# Fitting a helical minibinder to an ester cyclase

This site on an ester cyclase from Anaerolineae offers few obvious chemical handles. Its helices and loops present mostly nonpolar side chains, with some amides, serines and backbone groups among them and no acidic or strongly basic side chain. A binder must complement that surface without burying polar atoms that lack partners.

The target sequence, possibly one domain of the protein, is: MSTEQNKAVVRRFIEQVLNTKDVALVDELMAPDYVNHLMPGGREGFKQFVTMMPSAFPDLKWDLNIEHLIAEGDYVVVRATMHVTNAGKEASGSGLGEYRVVNGKIAEDWPISIGAELMQQVGVALPG

The starting 73-residue minibinder is: MLKELLEKLESMKDGPPEDYVEYIVEFMKENKLSPRIQVLLFFAIMYIRQNPENHAEVAISFLEKIIEKLEDQ

Here is the predicted structure of the unmutated complex.
Amino acid sequence: MSTEQNKAVVRRFIEQVLNTKDVALVDELMAPDYVNHLMPGGREGFKQFVTMMPSAFPDLKWDLNIEHLIAEGDYVVVRATMHVTNAGKEASGSGLGEYRVVNGKIAEDWPISIGAELMQQVGVALPG
Amino acid sequence: MLKELLEKLESMKDGPPEDYVEYIVEFMKENKLSPRIQVLLFFAIMYIRQNPENHAEVAISFLEKIIEKLEDQ
């Protein structure tokens, strides 16, 4: 796959799965052997996490705005601004995430670390 | 139930990060947990993996905070 095709896969994942909280495209965009280096349970664990969020935190909303996509070989690095709201609180920040794309699907995911920090700021996560 | 998890993690002193992660994952499979607790345990796992040099302290501290927050309900 070209680097432009790899960027397109990652852009679709962010815009049509993460930003929408809709797992309909997960089997299309993520490999069956998908590994997330922070989240357990592979592709199914990812689906579980995303689908539980509205029940766990019904006021929680987030949006990632892609600033840059940089690709070399199978790897795509994304700089994005993430904005989060929950129960009247807001937080935002910018950071990097990394993906390995193979045969048009995300095979590995190094998630943007500011996600956990922003969730804490709006009352969702509780870091140590 | 979460206090039982905390006691187990405390007993695992000096184990590798993946032992803590595996135990939390197994705990989530074997217990009926609210969506809120499940999401918080997912975050606990993520934080452990981001802090492998201090994972035991991170796991115990995070779980203590979850229990405290639920008691404030």

All structures here are computed, and every binding outcome is inferred from them rather than measured. The binder initially lays helix 3 across the site, with helix 4 beside the target's C-terminal tail. Changes always refer to binder residues, and each design is compared with the template, the best design up to that point.

## Phe42Trp/Arg49Glu

Phe42Trp/Arg49Glu is predicted to weaken binding greatly, and no reliable complex emerges. In the template's helix 3, Phe42 lies against target Met39, Pro40, Gln48 and Phe49, while Arg49 hydrogen-bonds to the backbone of target Leu38 and Met39. Tryptophan may crowd the first site, and glutamate cannot donate hydrogen bonds to backbone carbonyls. Either could be responsible.

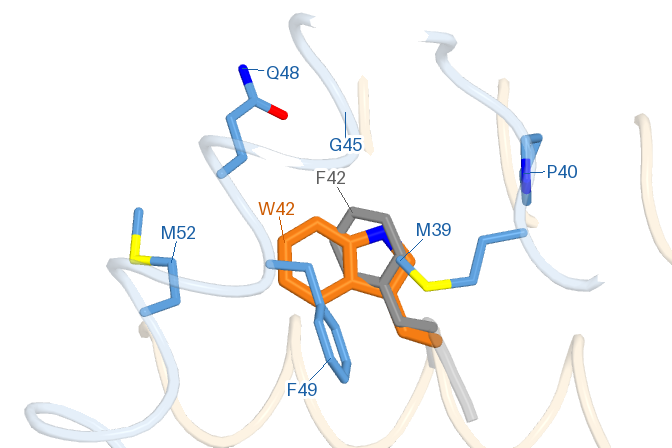
Phe42Trp near target Met39, Pro40, Gln48 and Phe49, with the old side chain gray, the new one orange and target residues blue. Throughout, dashed lines are the polar contacts of just the one model drawn; some don't hold up in repeat predictions, and the text doesn't count them.

## Arg36Lys/Phe42Met/Tyr47Phe/Phe62Tyr

With Arg36Lys/Phe42Met/Tyr47Phe/Phe62Tyr, predicted affinity is higher. Binder Phe47 meets target Ala116, Gln120 and Ala125, whereas tyrosine touched Gly128, and Tyr62 in helix 4 adds a hydrogen bond to the target's Leu126 backbone. Flexible Met42 still covers target Met39, Pro40 and Phe49, and Lys36 retains target Phe57 but not Ala56. Better placement of both rings may explain the gain, although no change is isolated. This design becomes the template.

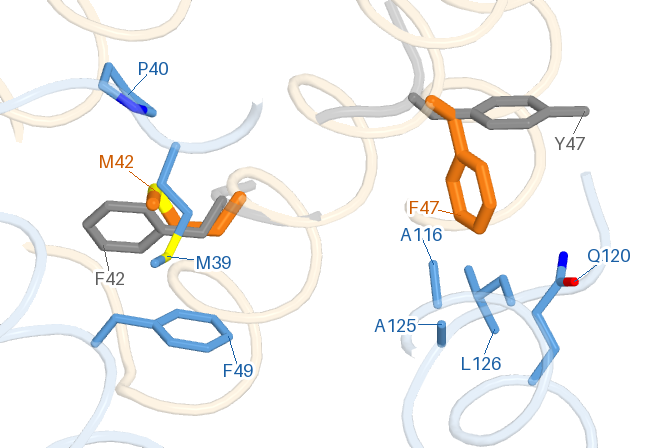
Phe42Met and Tyr47Phe with target Met39, Pro40, Phe49, Ala116, Gln120 and Ala125.

## Met1Gly/Ile45Val/Ile48Val/Ser61His

Met1Gly/Ile45Val/Ile48Val/Ser61His is favored by the calculation. Binder His61 in helix 4 reaches target Gly128 and hydrogen-bonds to its backbone, a contact the shorter serine lacked, although binder Lys65 loses its bond to target Pro127. Val45 keeps isoleucine's contact with target Pro40, and positions 1 and 48 make no lasting contact before or after. Histidine is a plausible but unproven contributor. All four changes enter the template.

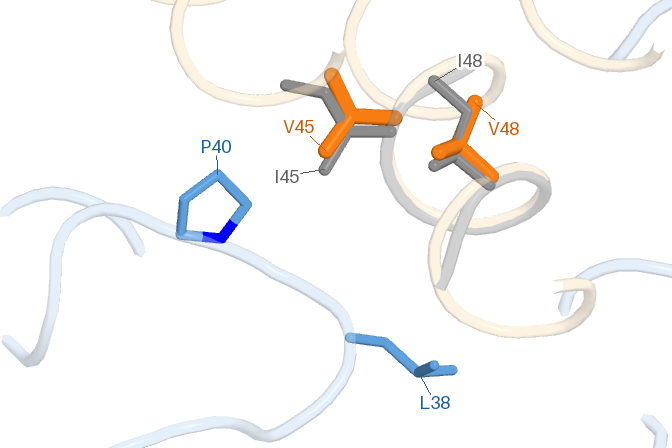
Ile45Val and Ile48Val beside target Leu38 and Pro40.

## Met46Gln/Gln50Arg

Met46Gln/Gln50Arg is predicted to diminish binding. Binder Met46 touches target Leu38, Met39 and Phe49, and glutamine loses the Phe49 contact. Arg50, like the glutamine it replaces, rests on target Leu38. An amide probably suits this greasy patch less well than a thioether, though the added charge could also matter. The template is unchanged.

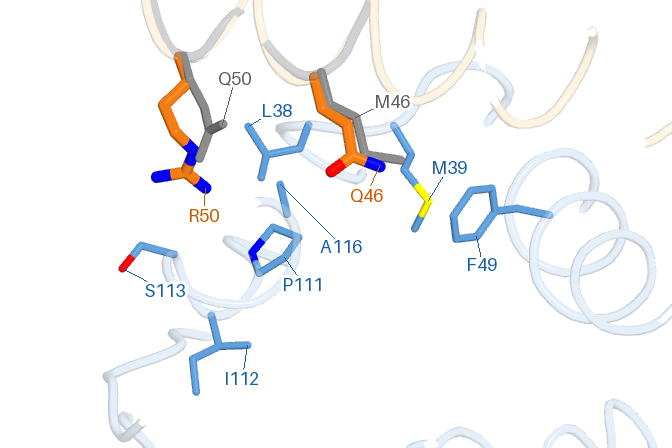
Met46Gln and Gln50Arg near target Leu38, Met39 and Phe49.

## Pro35His/Phe43Asp/Val45Arg/Arg49His

For Pro35His/Phe43Asp/Val45Arg/Arg49His, predicted affinity is far lower, with no dependable binding orientation. Binder Phe43 normally sits among target Phe49, Met53, Ala116, Met119, Val124 and Ala125, where burying a carboxylate should be costly. The other changes replace residues that touch target Ser55 and Ala56 (Pro35), Pro40 (Val45) and Leu38 and Pro40 (Arg49), so the loss may be shared.

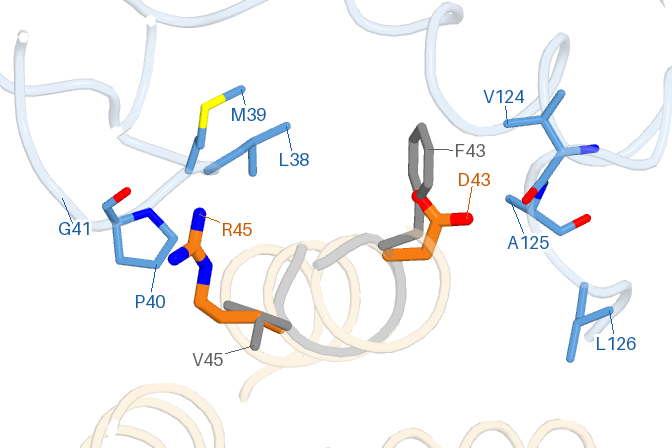
Phe43Asp and Val45Arg laid onto the earlier design's pose, near target Pro40, Val124 and Ala125.

## Leu40Ile/Met46Leu/Gln50Phe/His61Tyr

Leu40Ile/Met46Leu/Gln50Phe/His61Tyr is strongly disfavored by the calculation, which cannot place the binder with confidence. In the template, Leu40 touches target Leu126, Met46 and Gln50 share target Leu38, and His61 bonds to target Gly128. Altered branching or larger rings may spoil the fit even on a nonpolar surface, but no contacts are available to test this.

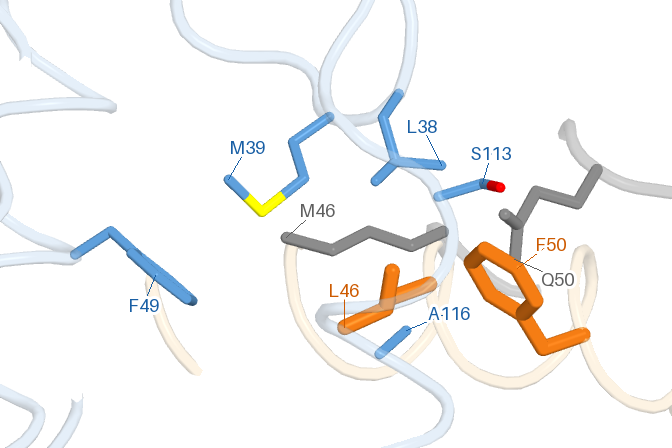
Met46Leu and Gln50Phe with target Leu38, Met39, Phe49, Ser113 and Ala116.

## Gln38Glu/Leu40Trp/Tyr62Ala/Lys65Tyr

Gln38Glu/Leu40Trp/Tyr62Ala/Lys65Tyr is predicted to be harmless. Alanine gives up binder Tyr62's contacts with target Gln120 and the tail. Meanwhile, Trp40 keeps target Leu126, reaches Phe57 and hydrogen-bonds to the Val124 backbone, and Tyr65 covers target Pro127 as well as Leu126. Binder Glu38 stays on target Met52. The new rings may compensate for the lost one, but with no net gain the template stands.

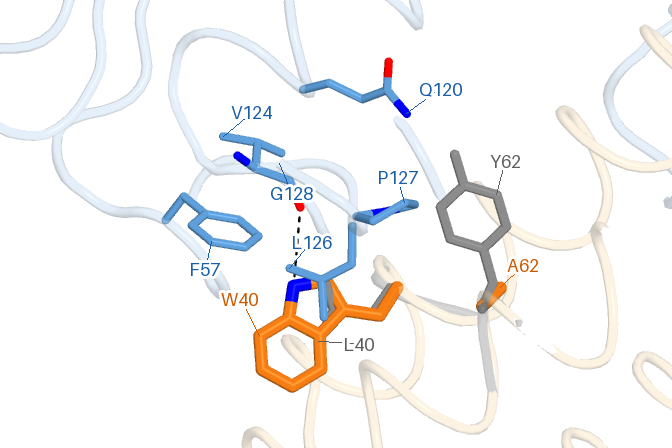
Leu40Trp and Tyr62Ala with target Phe57, Gln120, Val124, Leu126, Pro127 and Gly128.

## Gln38Glu/Phe43Ser

Gln38Glu/Phe43Ser is predicted to be very harmful. Binder Ser43 only grazes target Ala125, vacating the hydrophobic pocket that phenylalanine filled. Glu38 keeps target Met52 and was tolerated in the preceding design, so the missing ring is the likely cause.

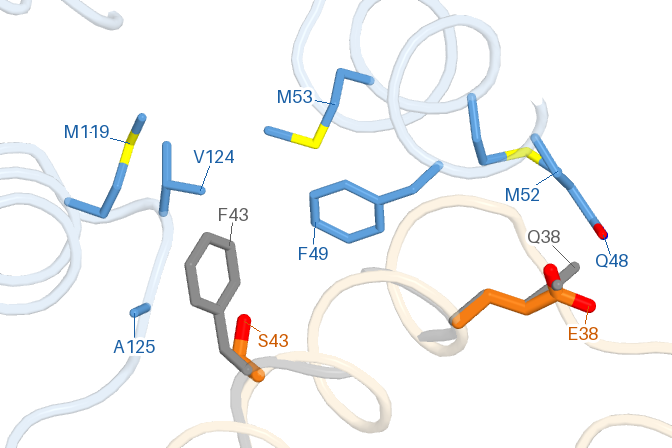
Phe43Ser and Gln38Glu with target Phe49, Met52, Met53, Met119, Val124 and Ala125.

## Val39Leu/Arg49Ser

Val39Leu/Arg49Ser sharply lowers predicted affinity. Binder Val39 nestles among target Met52, Met53, Ala56 and Phe57, while the longer leucine gains target Phe49 but leaves Met52 and Ala56. Binder Ser49 scarcely reaches target Leu38, losing arginine's backbone hydrogen bond and its contact with Pro40. Both a shifted fit and a shortened reach could contribute.

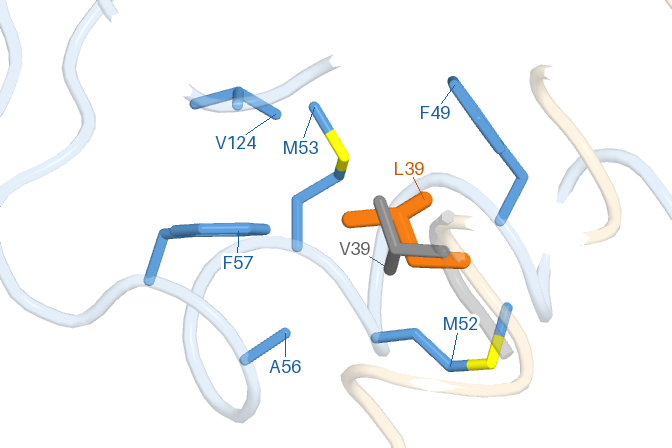
Val39Leu among target Phe49, Met52, Met53, Ala56 and Phe57.

## Lys36Arg/Lys69Glu

Lys36Arg/Lys69Glu leaves predicted affinity essentially unchanged. Binder Arg36 keeps target Phe57 and adds packing and a backbone hydrogen bond at Ala56. In helix 4, Glu69 loses most of lysine's contact with target Leu126. These effects may cancel or both be small, and neither change is carried forward.

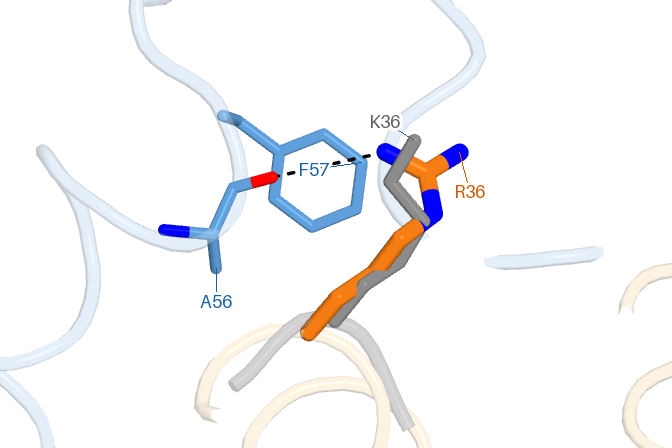
Lys36Arg beside target Ala56 and Phe57.

## Lys36Ser/Met42Lys/Arg49Met/Ile66Leu

Lys36Ser/Met42Lys/Arg49Met/Ile66Leu is predicted to weaken binding severely, leaving no credible complex. Binder Lys42 introduces a charge where methionine covered target Met39, Pro40 and Phe49, and Met49 cannot reproduce arginine's hydrogen bond to target Leu38. These seem the likeliest liabilities, although the binder's contacts with target Phe57 (position 36) and Leu126 (position 66) are also at stake.

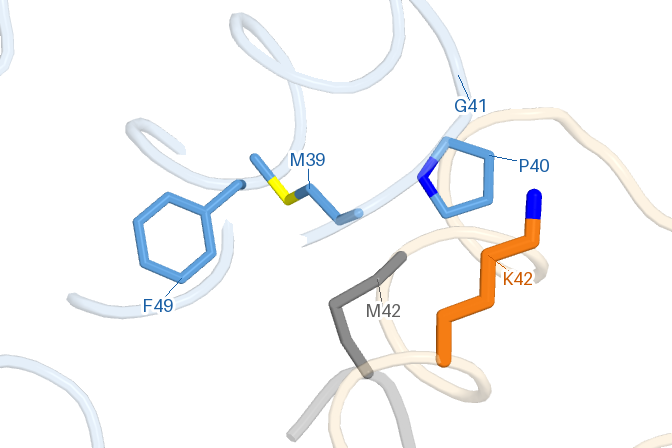
Met42Lys near target Met39, Pro40, Gly41 and Phe49.

## Lys36Leu/Leu40His/Arg49His/Lys65Arg

The calculation finds Lys36Leu/Leu40His/Arg49His/Lys65Arg unfavorable. Binder His49 hydrogen-bonds to the backbone of target His37 and Leu38 but lacks arginine's contact with Pro40. Leu36 stays on target Phe57, and His40 and Arg65 stay on target Leu126, while binder Phe43 slips off target Ala116. New hydrogen bonds apparently fail to offset the poorer packing, and the template is retained.

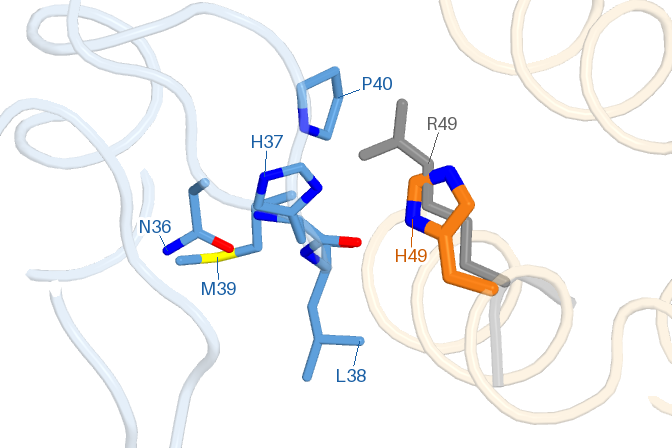
Arg49His along target Asn36, His37, Leu38, Met39 and Pro40.

## Ala44Thr/Ile66Leu

Ala44Thr/Ile66Leu is predicted to boost binding. Binder position 44 in helix 3 makes no persistent target contact with either residue, and Leu66 in helix 4 touches target Leu126 less than isoleucine did, so direct contacts do not explain the gain. Elsewhere, binder Leu40 gains target Ala125 and Arg49 gains a hydrogen bond to the target's Asn36 backbone, suggesting a subtle repositioning. This design is the new template.

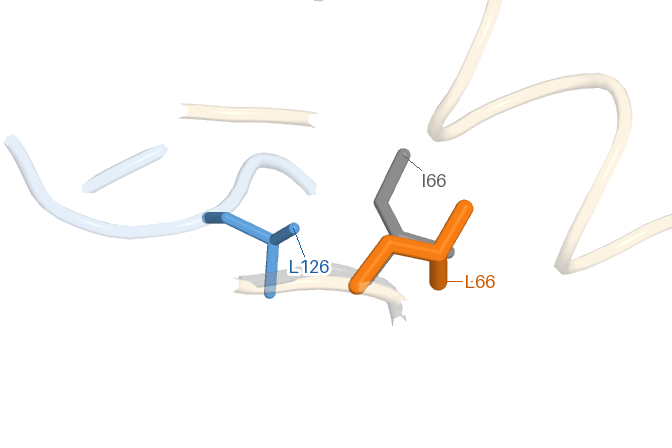
Ile66Leu beside target Leu126.

## Phe47Trp/Tyr62Glu

Phe47Trp/Tyr62Glu is predicted to diminish binding substantially. Binder Trp47 only brushes target Ala116 and Gln120 and leaves Ala125, all of which phenylalanine covered. Glu62 loses tyrosine's hydrogen bond to target Gln120 and hardly touches the tail. Loosening both contacts together may leave this end of the interface poorly supported.

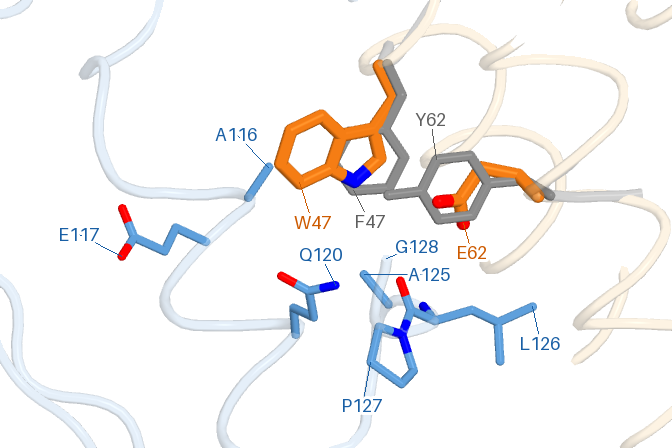
Phe47Trp and Tyr62Glu with target Ala116, Gln120, Ala125, Leu126, Pro127 and Gly128.

## Lys36Glu/Leu40Asn/Phe47Glu/Lys65Ile

With Lys36Glu/Leu40Asn/Phe47Glu/Lys65Ile, predicted affinity is lower. Binder Glu36 leaves target Phe57 and barely reaches Ala56, Asn40 keeps target Leu126 but loses Ala125, and Ile65 shifts from target Pro127 to Leu126. Binder Glu47 trades the ring's packing for a hydrogen bond to target Gln120, which Tyr62 no longer makes. The lost nonpolar coverage probably outweighs this exchange, so the template stays.

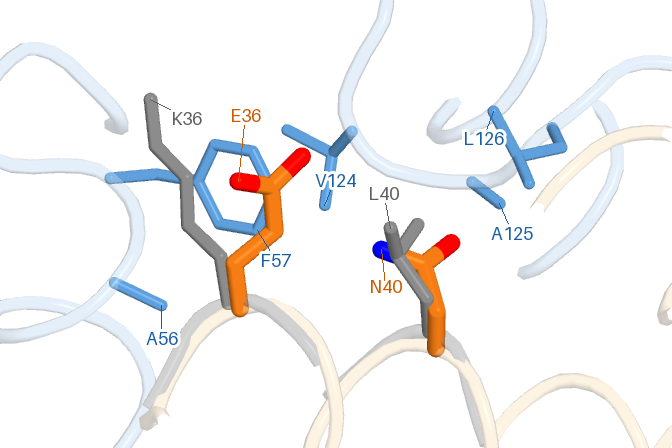
Leu40Asn and Lys36Glu with target Ala56, Phe57, Ala125 and Leu126.

## Lys36Val/Phe47Leu

Lys36Val/Phe47Leu is heavily disfavored by the calculation. The short Val36 keeps target Ala56 but misses Phe57, and Leu47 makes no stable target contact. Binder Arg49 and Tyr62 also lose their hydrogen bonds to target Leu38 and Gln120, respectively. Both replacements are hydrophobic, which suggests that reach and shape matter more here than greasiness alone.

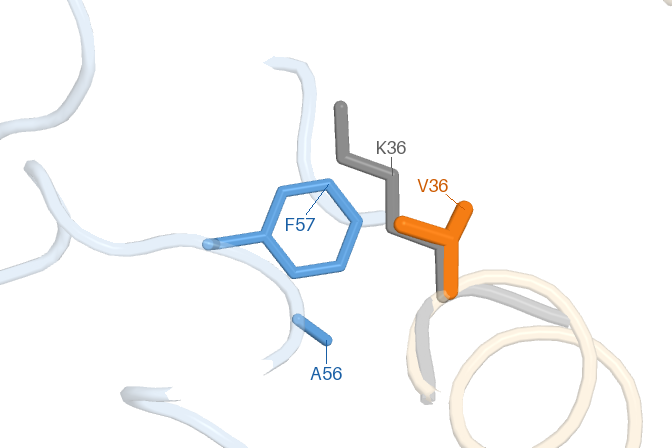
Lys36Val beside target Ala56 and Phe57.

## Pro35Ser/Phe47Trp/Arg49Lys/Tyr62Asn

Pro35Ser/Phe47Trp/Arg49Lys/Tyr62Asn is predicted to be harmful. Binder Lys49 still rests on target Leu38 but loses Pro40 and arginine's backbone hydrogen bonds, and Ser35 exchanges target Ser55 for Met52. Trp47 now touches target Ala116, Glu117 and Gly128 and bonds to the Leu126 backbone, while Asn62 trades target Gln120 for backbone bonds to Leu126 and Pro127. These tail contacts may explain why the loss is smaller than with Phe47Trp/Tyr62Glu. No change is kept.

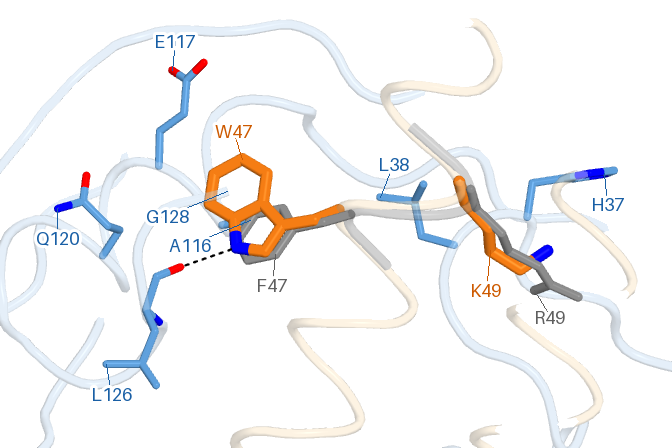
Phe47Trp and Arg49Lys with target Leu38, Ala116, Glu117, Leu126 and Gly128.

## Phe43Leu/Phe47Pro/Arg49Lys/Leu66Ala

Phe43Leu/Phe47Pro/Arg49Lys/Leu66Ala gives a much lower predicted affinity and no trustworthy placement. The binder loses both rings that meet target Ala116 and Ala125, along with the guanidinium that bonds to the target's Asn36 and Leu38 backbone. Proline probably also distorts helix 3. Binder Leu66 had little target contact to lose.

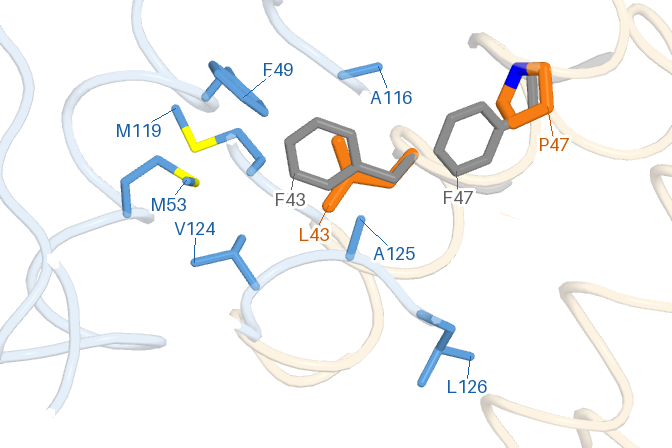
Phe43Leu and Phe47Pro near target Phe49, Met53, Ala116, Met119, Val124 and Ala125.

## Val25Ile/Phe43Leu/Arg49Lys/Gln50Asp

Val25Ile/Phe43Leu/Arg49Lys/Gln50Asp is predicted to weaken binding drastically, again without a well-defined complex. In the template, Val25 in helix 2 touches target Pro40 and Gln50 touches target Leu38. Arg49Lys accompanied a milder loss earlier, so leucine underfilling the pocket of binder Phe43 is a reasonable suspect, as is aspartate beside target Leu38.

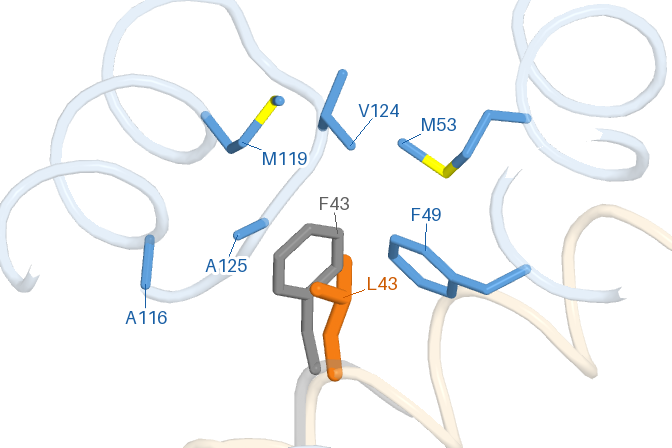
Phe43Leu among target Phe49, Met53, Ala116, Met119, Val124 and Ala125.

## What the target asks of a binder

The best design is the template made by Ala44Thr/Ile66Leu, which also carries Arg36Lys/Phe42Met/Tyr47Phe/Phe62Tyr and Met1Gly/Ile45Val/Ile48Val/Ser61His. Its interface is modelled with confidence, and its predicted affinity is far higher than that of the starting binder.

Its sequence is: GLKELLEKLESMKDGPPEDYVEYIVEFMKENKLSPKIQVLLMFTVMFVRQNPENHAEVAIHYLEKLIEKLEDQ

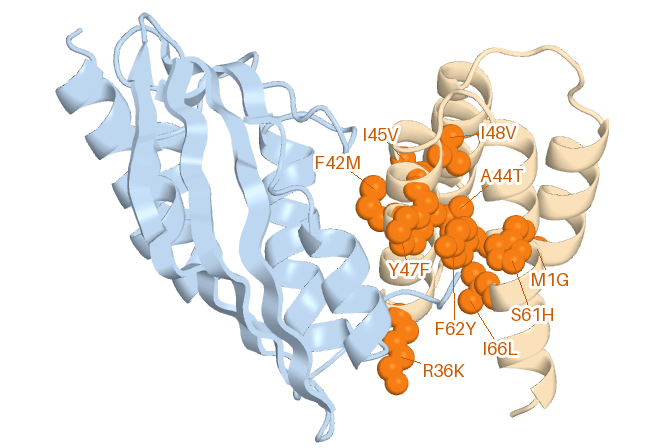
The final complex, with the target pale blue, the binder pale orange and side chains that differ from the start as orange spheres.

The predictions favor a closely fitted nonpolar face on binder helix 3. Phe43 fills the pocket around target Phe49, Met53 and Met119, Phe47 covers target Ala116, Gln120 and Ala125, and compact Val39 fits among target Met52, Met53, Ala56 and Phe57. Flexible methionines at binder positions 42 and 46 meet target Met39 and Phe49, with valines at 21, 25 and 45 around target Pro40.

At the edges, the calculation favors long side chains that combine packing with polar groups. Binder Arg49 lies on target Leu38 and Pro40 while bonding to the loop backbone, and every design replacing it is predicted to bind less well, though always with other changes present. Lysine or arginine at binder position 36 reaches target Phe57. Coverage of the target's tail appears more adaptable: binder Leu40 and Tyr62 serve, but Trp40 and Tyr65 may substitute.

The predictions argue against shrinking binder Phe43, replacing Phe47, shortening Arg49, or placing polar and charged groups in the nonpolar center. Added bulk or extra hydrogen bonds are not expected to help when they displace well-fitted packing.